# Mutating a minibinder against a GFA family protein

The target is a GFA family protein from Pseudomonadota, possibly a single domain of it.

Target sequence: MEQAMNAIEGGCACGAVRYRSNSAPVFSLHCHCRQCQRISGTGHASLFGLPAASVVMTGDLKLHQLIADSGNRVSAGFCPQCGNPVMKRSSGHPDLLFLHAATLDDPAQFKADRVVWSASRPPWDHIDPDLPCD

Starting binder sequence: SSLFSREGMSDEFRRLLYKVIAVEGMGGDEYGEPADKEEVKREVVEAAKDDPEFMERFLEVLSRYFSEFARELEELWRERQ

In silico complex, binder last:
């Protein structure tokens, strides 16, 4: 039997927003920057990147616009029915879509490669000491 | 494999790639030190200074999804040659 490629599938807590892609992640990371903390509701965001063109998304996201320290425009997409953060885009990478790992149907599909903005980690949010940092 | 695969790249190369992701894609610290794209570009140029293949490879990897950053980095690299 040929082994199936595992599609990446996920969505918000209430199911109104769903996504699917057959692409492997371009990157996977934990970010401790303050914006990521506020958006995720804990001490970091766990994010993976997919080619935007590879993602089929259904349902209506609402976008919250932010200005990054870099000056780039960042769009944080969330489900307006349940509030769940789902995705993020930046004007710095218009062809990438960042997805919150917590929205994966199978959370084990996410494995972070690196921690960024590690200096901003709150004291109560523990990181895997074996992960390389920025 | 993916552009940011663990295989075939040094830790320094991956660290700098993730610094580009961080400065270009993440919101940053409203109350901390701001990200600095120019500092990241200078750091890459310094890492490549004795290894021009590093710069060629780095620009190739960036060109798919970070094309504007890649063009700016290449301009800085050419100015320093």
């Amino acid at each position: 039997m040929e082994q199936a490629m595992n599609a990446i599938e996920g969505g918000c807590a209430c199911g109104a927003v769903r996504y699917r892609s057959n692409s492997a992640p371009v990157f996977s990371l934990h970010c401790h920057c303050r914006q990521c903390q506020r958006i995720s509701g804990t001490g970091h965001a766990s994010l993976f990147g997919l080619p935007a063109a590879s993602v089929v998304m259904t349902g209506d996201l609402k976008l919250h616009q932010l200005i990054a320290d870099s000056g780039n425009r960042v769009s944080a997409g969330f489900c307006p029915q349940c509030g769940n953060p789902v995705m993020k885009r930046s004007s710095g990478h218009p062809d990438l879509l960042f997805l919150h790992a917590a929205t994966l149907d199978d959370p084990a599909q996410f494995k972070a490669d690196r921690v960024v903005w590690s200096a901003s980690r709150p004291p109560w949010d523990h990181i895997d000491p074996d992960l390389p940092c920025d | 494999s993916s552009l940011f695969s663990r295989e075939g790249m040094s830790d320094e190369f991956r660290r700098l790639l993730y610094k580009v992701i961080a400065v270009e894609g993440m919101g940053g610290d409203e109350y901390g030190e701001p990200a600095d794209k120019e500092e990241v570009k200078r750091e890459v140029v310094e890492a490549a200074k004795d290894d021009p293949e590093f710069m060629e490879r780095f620009l190739e990897v960036l060109s798919r999804y970070f094309s504007e950053f890649a063009r700016e980095l290449e301009e800085l690299w050419r100015e320093r040659q």

All structures and outcomes here are computed rather than measured, so every verdict on binding is a prediction from a modeled interface.

## G25S

Would G25S be a gain or a loss for binding? A predicted gain. Glycine, in the binder's first helix, only grazes the target around H93 and F98. Serine hydrogen-bonds to target H93, rests against F98 and bonds to K88 through its backbone. Filling this spot with a small polar group seems to outweigh the hydrogen bonds lost in the following binder loop. This design becomes the parent.

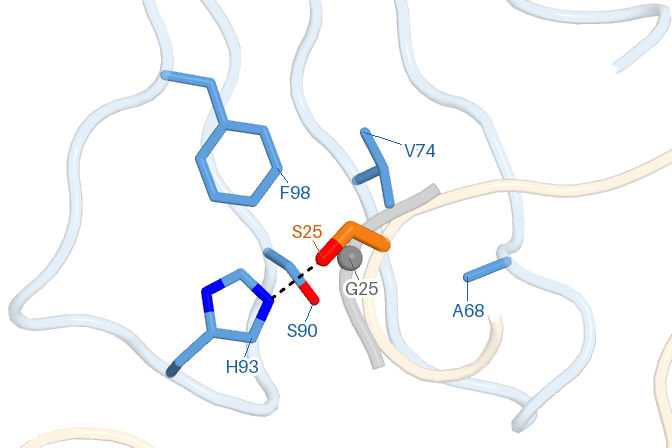
G25S near target S90, H93 and F98, with the old side chain gray, the new one orange and target residues blue. The close-ups each come from a single predicted structure, whose polar contacts are dashed; the description keeps to bonds found in a majority of the models.

## F4L

Gain, loss or no change from F4L? Essentially no predicted change. In the binder's opening loop, phenylalanine lies against target V26 and shares a backbone hydrogen bond with it. Leucine loses that bond but touches both V26 and F27, apparently an even trade. The parent stays.

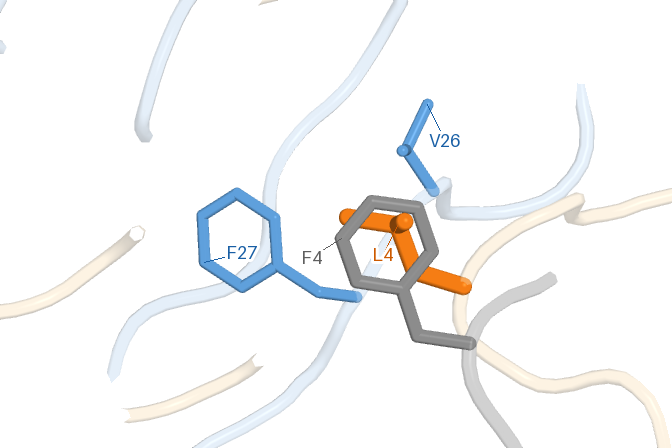
F4L beside target V26 and F27.

## R15P

Does R15P leave binding intact? No, it impairs predicted binding. Arginine in the first helix reaches target R114 and D134; proline reaches only R114, and binder D11 loses its salt bridge to that residue. Proline also lacks a backbone NH and may distort the helix.

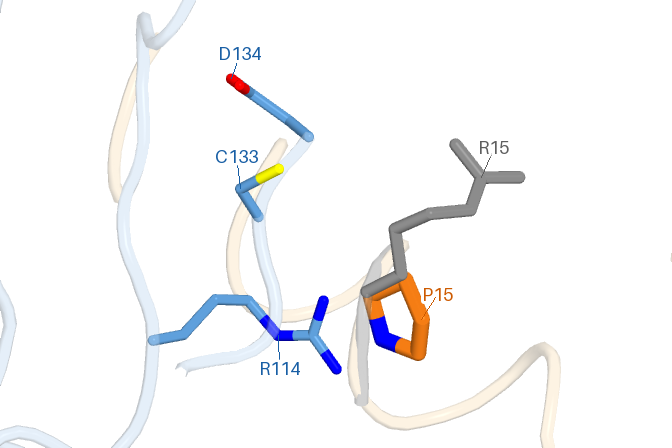
R15P near target R114 and D134.

## E33M and F66S

Is E33M with F66S an upgrade over the parent? No, it's a predicted downgrade. Methionine adds loop contacts with target D69 and W117, which glutamate hardly made. Serine hydrogen-bonds to target H93 but gives up the phenylalanine's packing against H93 and L96. That lost nonpolar cover may be the cost, though neither mutation is tested alone.

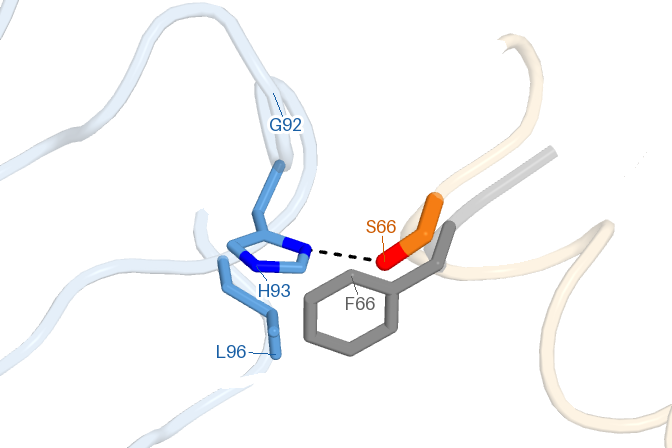
F66S near target H93 and L96.

## D11I

Is D11I neutral as far as binding goes? No, it's predicted to be detrimental. Aspartate in the first helix forms a salt bridge with target R114, which uncharged isoleucine merely brushes. Since this is the only mutation, the charge pair probably matters.

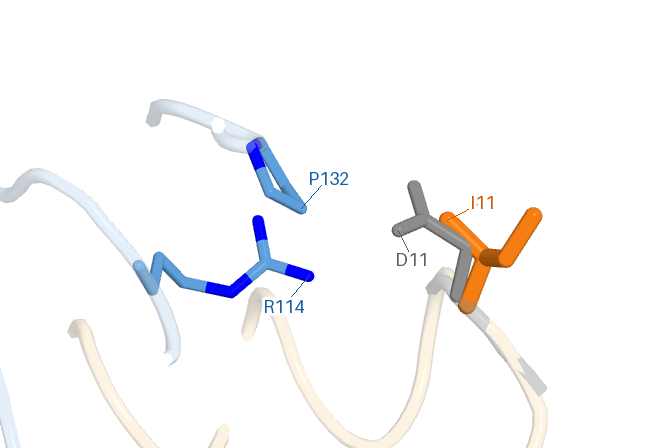
D11I near target R114 and P132.

## Y18F, I21F and E24K

Would Y18F, I21F and E24K together be a gain or a loss? A large predicted loss, with no reliable pose to inspect. In the parent's first helix, Y18 hydrogen-bonds to target D113, I21 fits against F27 and F98, and E24 bonds to N72. The mutations remove a hydroxyl, add bulk and reverse a charge, and any of these could be responsible.

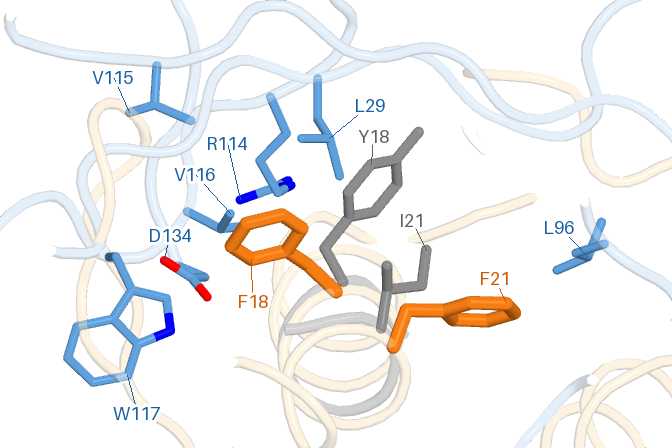
Y18F and I21F laid onto the parent's pose, near target L29, L96, R114 and V116.

## V23H

Gain, loss or no change from V23H? No real change in the prediction. Histidine keeps valine's contacts with target S70 and also touches D69. The hydrogen bonds here use the binder's backbone, which may explain the tolerance. The parent is retained.

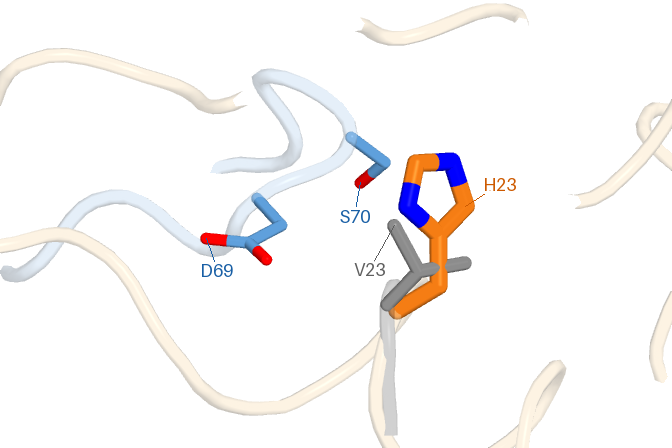
V23H beside target D69 and S70.

## S5E, Y18M and M26D

Do S5E, Y18M and M26D leave binding intact? No, predicted binding falls sharply and the pose shifts. Binder positions 5 and 18 both lose their hydrogen bonds to target D113. Methionine 26 had nestled among target L29, C31, L47, F98 and W117; aspartate turns instead to polar S70, N72, S90 and H93. Vacating that hydrophobic pocket is plausibly expensive, although the other mutations may contribute.

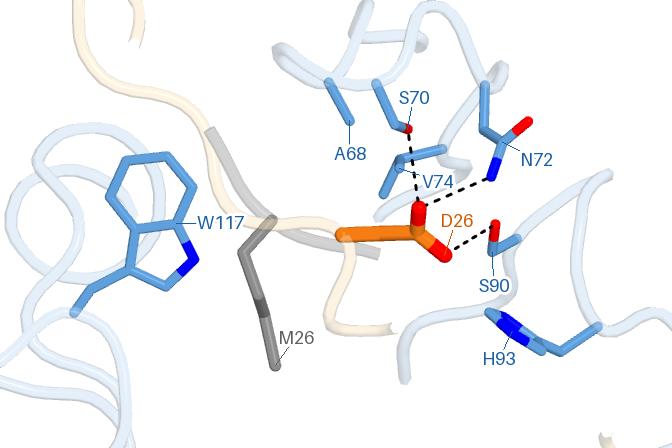
M26D near target S70, N72, S90, H93 and W117.

## R15E, Y18E and A35R

Is the combination of R15E, Y18E and A35R an upgrade? No, it's a steep predicted downgrade. Salt bridges do form, from binder E18 to target R114 and from binder R35 to target D134. But binder E15 makes no lasting contact, D11 loses its own bridge, and the tyrosine no longer covers target F27, L29 and V116. New charge pairs seem a poor substitute for that ring.

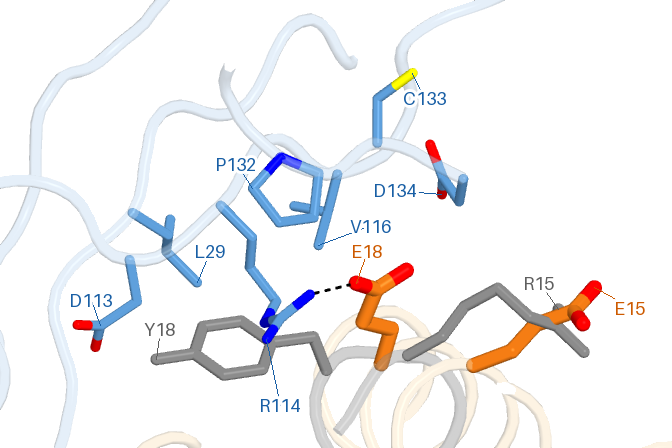
Y18E and R15E near target L29, R114, V116 and D134.

## S5T and F66L

Are S5T and F66L a neutral pair? No, they're detrimental in the model. Threonine touches target D113 without serine's hydrogen bond. Leucine keeps the phenylalanine's contact with target H93 but misses L96. Each conservative swap gives something up, and either could explain the decline.

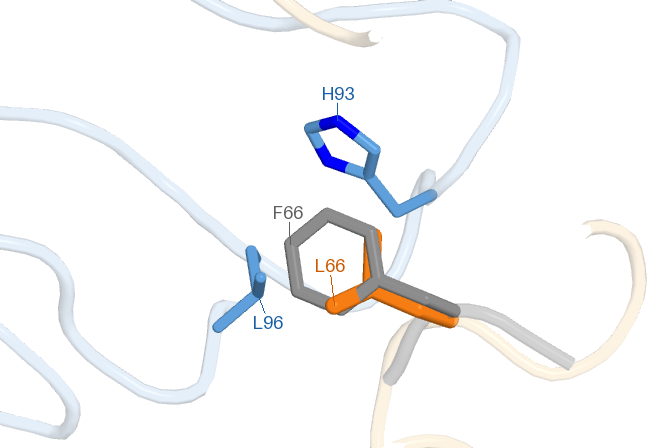
F66L beside target H93 and L96.

## R15K, G27W and K37L

Would R15K, G27W and K37L be a gain or a loss? A predicted loss. Lysine 15 and leucine 37 keep their predecessors' target partners. Tryptophan reaches from the binder loop to target Q35, I39, V74 and K88, replacing glycine's backbone bond to Q35, while binder V23 loses its packing against target S70. The ring may crowd the loop, but the contacts leave the cause unclear.

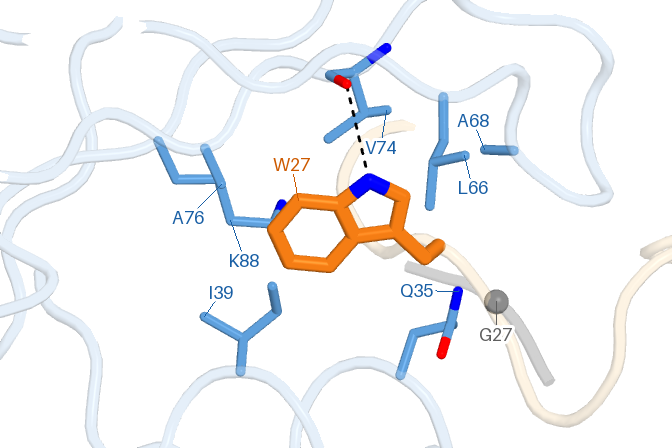
G27W among target Q35, I39, V74 and K88.

## S25D and G32E

Gain, loss or no change from S25D with G32E? A predicted gain. Aspartate keeps serine's links to target K88, H93 and F98 and adds a hydrogen bond to S90. In the loop, where glycine scarcely reached the target, glutamate lies along C33, R34 and W117 and hydrogen-bonds to S120 and the R34 backbone. Both carboxylates find donors, so either could be helping. The pair carries forward in the new parent.

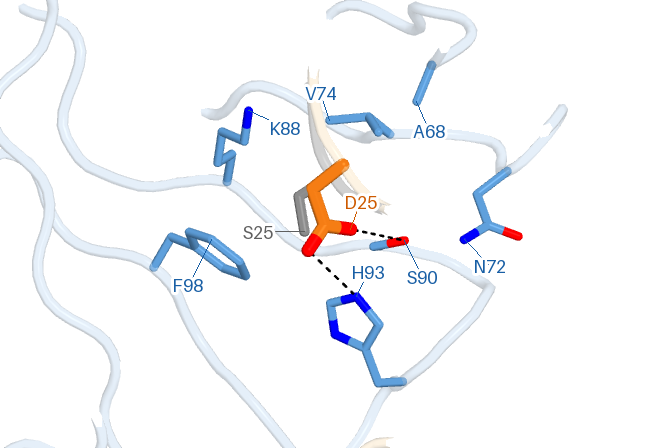
S25D among target K88, S90, H93 and F98.

## D11E, I21F and M26Y

Do D11E, I21F and M26Y leave binding intact? No, they severely impair predicted binding. Glutamate preserves the salt bridge to target R114, and phenylalanine keeps isoleucine's partners while adding H93. Tyrosine, however, loses methionine's contacts with target L29 and C31. A rigid ring may fit this pocket less well than a flexible chain, though the other mutations remain suspects.

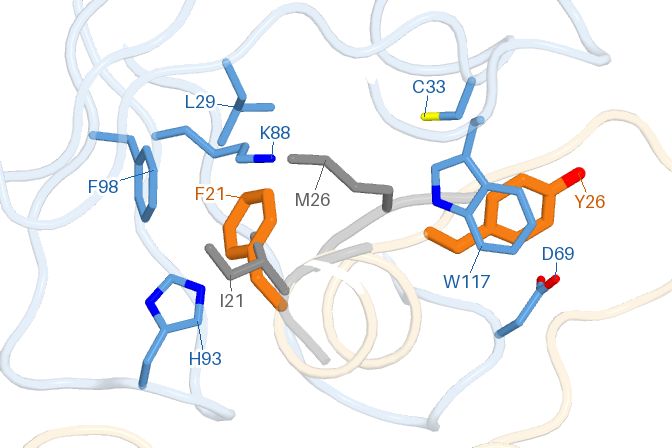
M26Y and I21F near target L29, C33, F98 and W117.

## F4H, E24Q and F66A

Is F4H with E24Q and F66A an upgrade? No, it's a major predicted downgrade. Histidine bonds to the backbone of target V26 but loses the packing against V26 and F27. Glutamine drops glutamate's side-chain bond to target N72, and alanine cannot reach L96. Losing both phenylalanines probably weakens the binder's hold on the nonpolar surface.

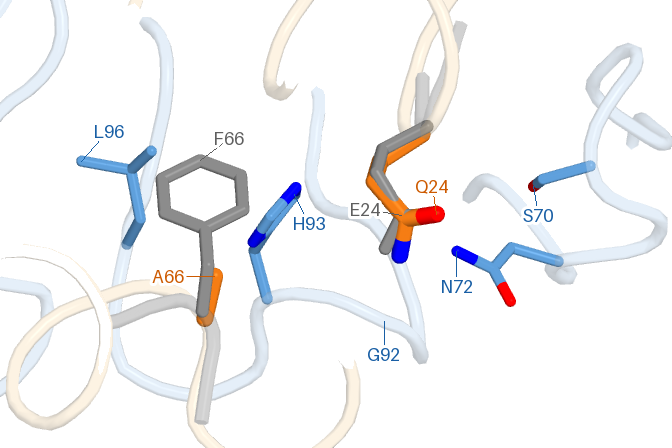
E24Q and F66A near target S70, N72, H93 and L96.

## L3M, D11N and A22E

Are L3M, D11N and A22E neutral together? No, they're predicted to be highly detrimental. Methionine touches target V26 as leucine did, but asparagine reduces the R114 salt bridge to a hydrogen bond. Glutamate 22 keeps alanine's contact with target V116 while bringing a negative charge close to D134. Weaker attraction and new repulsion may both contribute.

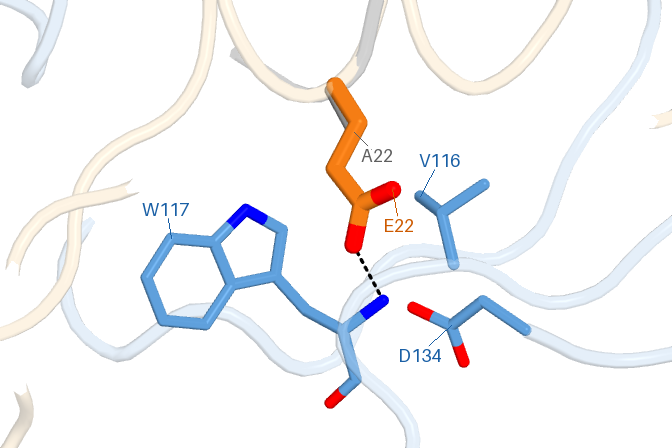
A22E near target V116, W117 and D134.

## Y18L, V23T and F66H

Would Y18L, V23T and F66H be a gain or a loss? A large predicted loss, and the model cannot place the binder with confidence. Leucine lacks the hydroxyl that lets binder Y18 bond to target S28 and D113, and histidine puts a polar ring where binder F66 meets target L96. Threonine alters a position that tolerated histidine, so suspicion falls mainly on the other two.

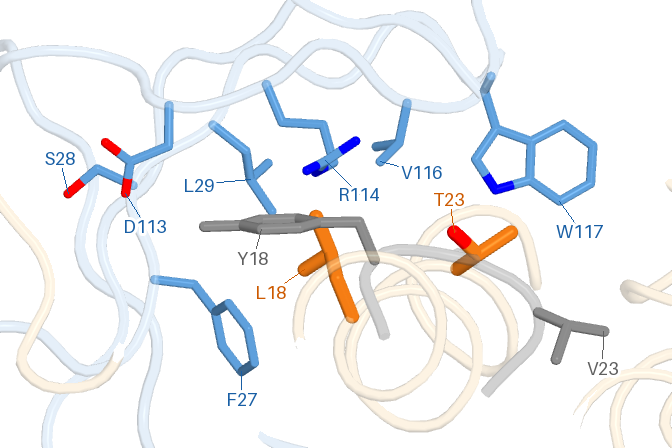
Y18L and V23T, with target F27, L29, D113 and R114 drawn.

## L3E, M9Y and A35M

Gain, loss or no change from L3E, M9Y and A35M? A predicted gain. Glutamate still touches target V26 and adds backbone hydrogen bonds to P25 and V26, perhaps securing the binder's opening loop. Position 9 has no stable target contact before or after. Methionine 35, like alanine, meets target W117 and bonds to D69 through its backbone. No single mutation can take the credit, and all three enter the parent.

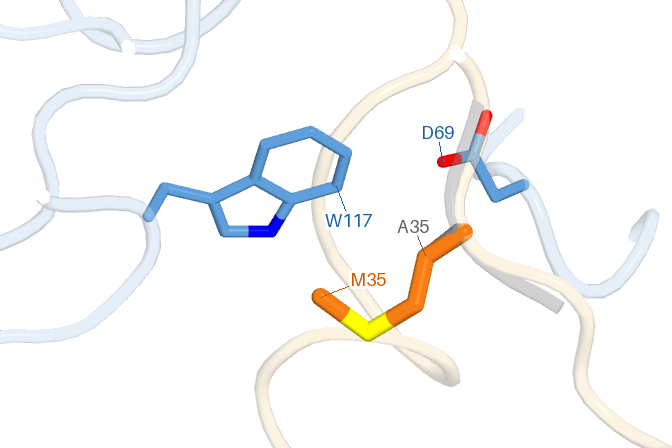
A35M beside target D69 and W117.

## R14G, I21L and E33A

Do R14G, I21L and E33A leave binding intact? No, predicted binding weakens. Leucine meets target F27, L29 and F98 just as isoleucine does, and binder positions 14 and 33 remain at the fringe of the interface. The contacts explain little, though glycine may destabilize the first helix.

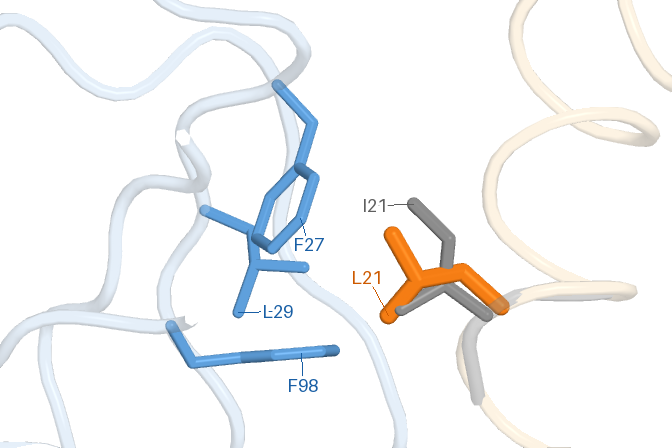
I21L against target F27, L29 and F98.

## R15Y, A22M and E32W

Is R15Y with A22M and E32W an upgrade? No, it's a predicted downgrade. Tyrosine trades target R114 for D134, and methionine extends to D134 while losing alanine's backbone bond to W117. Tryptophan only skims target A119 and S120, giving up glutamate's hydrogen bonds to R34 and S120, a plausible source of the loss.

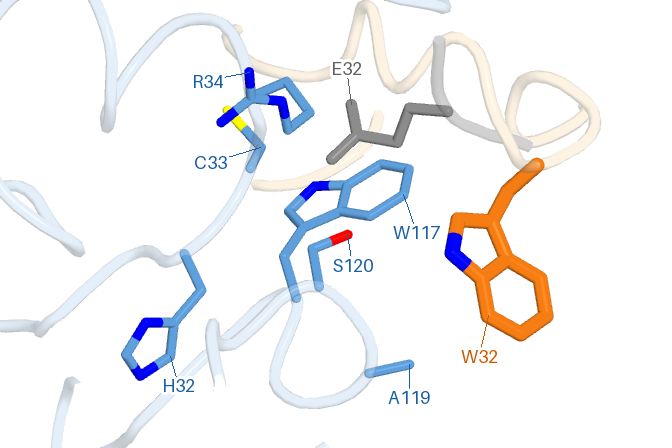
E32W near target R34, W117, A119 and S120.

## What this target wants

The best design carries L3E, M9Y, S25D (following G25S), G32E and A35M, and is predicted to bind far better than the start.

Best binder sequence: SSEFSREGYSDEFRRLLYKVIAVEDMGGDEYEEPMDKEEVKREVVEAAKDDPEFMERFLEVLSRYFSEFARELEELWRERQ

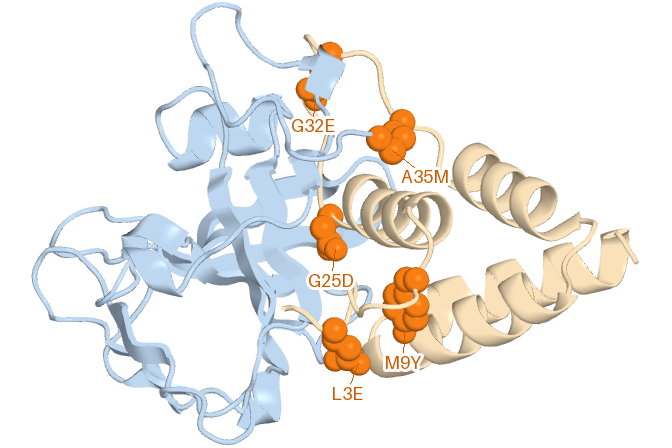
The final complex, with the target pale blue, the binder pale orange and side chains that differ from the start as orange spheres.

The predictions favor a hydrophobic core of contacts: binder Y18 and I21 against target F27 and L29, flexible M26 among target L29, C31 and W117, and F66 against target H93 and L96. Every design replacing one of these fares worse, although always alongside other mutations. Binder position 4 accepts phenylalanine or leucine against target V26 and F27.

Around that core, the predictions favor well-placed polar groups: aspartate at binder 11 for target R114, serine or aspartate at 25 for H93, glutamate at 32 for R34 and S120, and the Y18 hydroxyl for D113. Backbone bonds hold binder positions 3 and 23 to the target.

They disfavor proline at binder 15 and loss of the charge at 11. Less certainly, they argue against a carboxylate at 18, 22 or 26 and bulky rings at 21, 26, 27 or 32.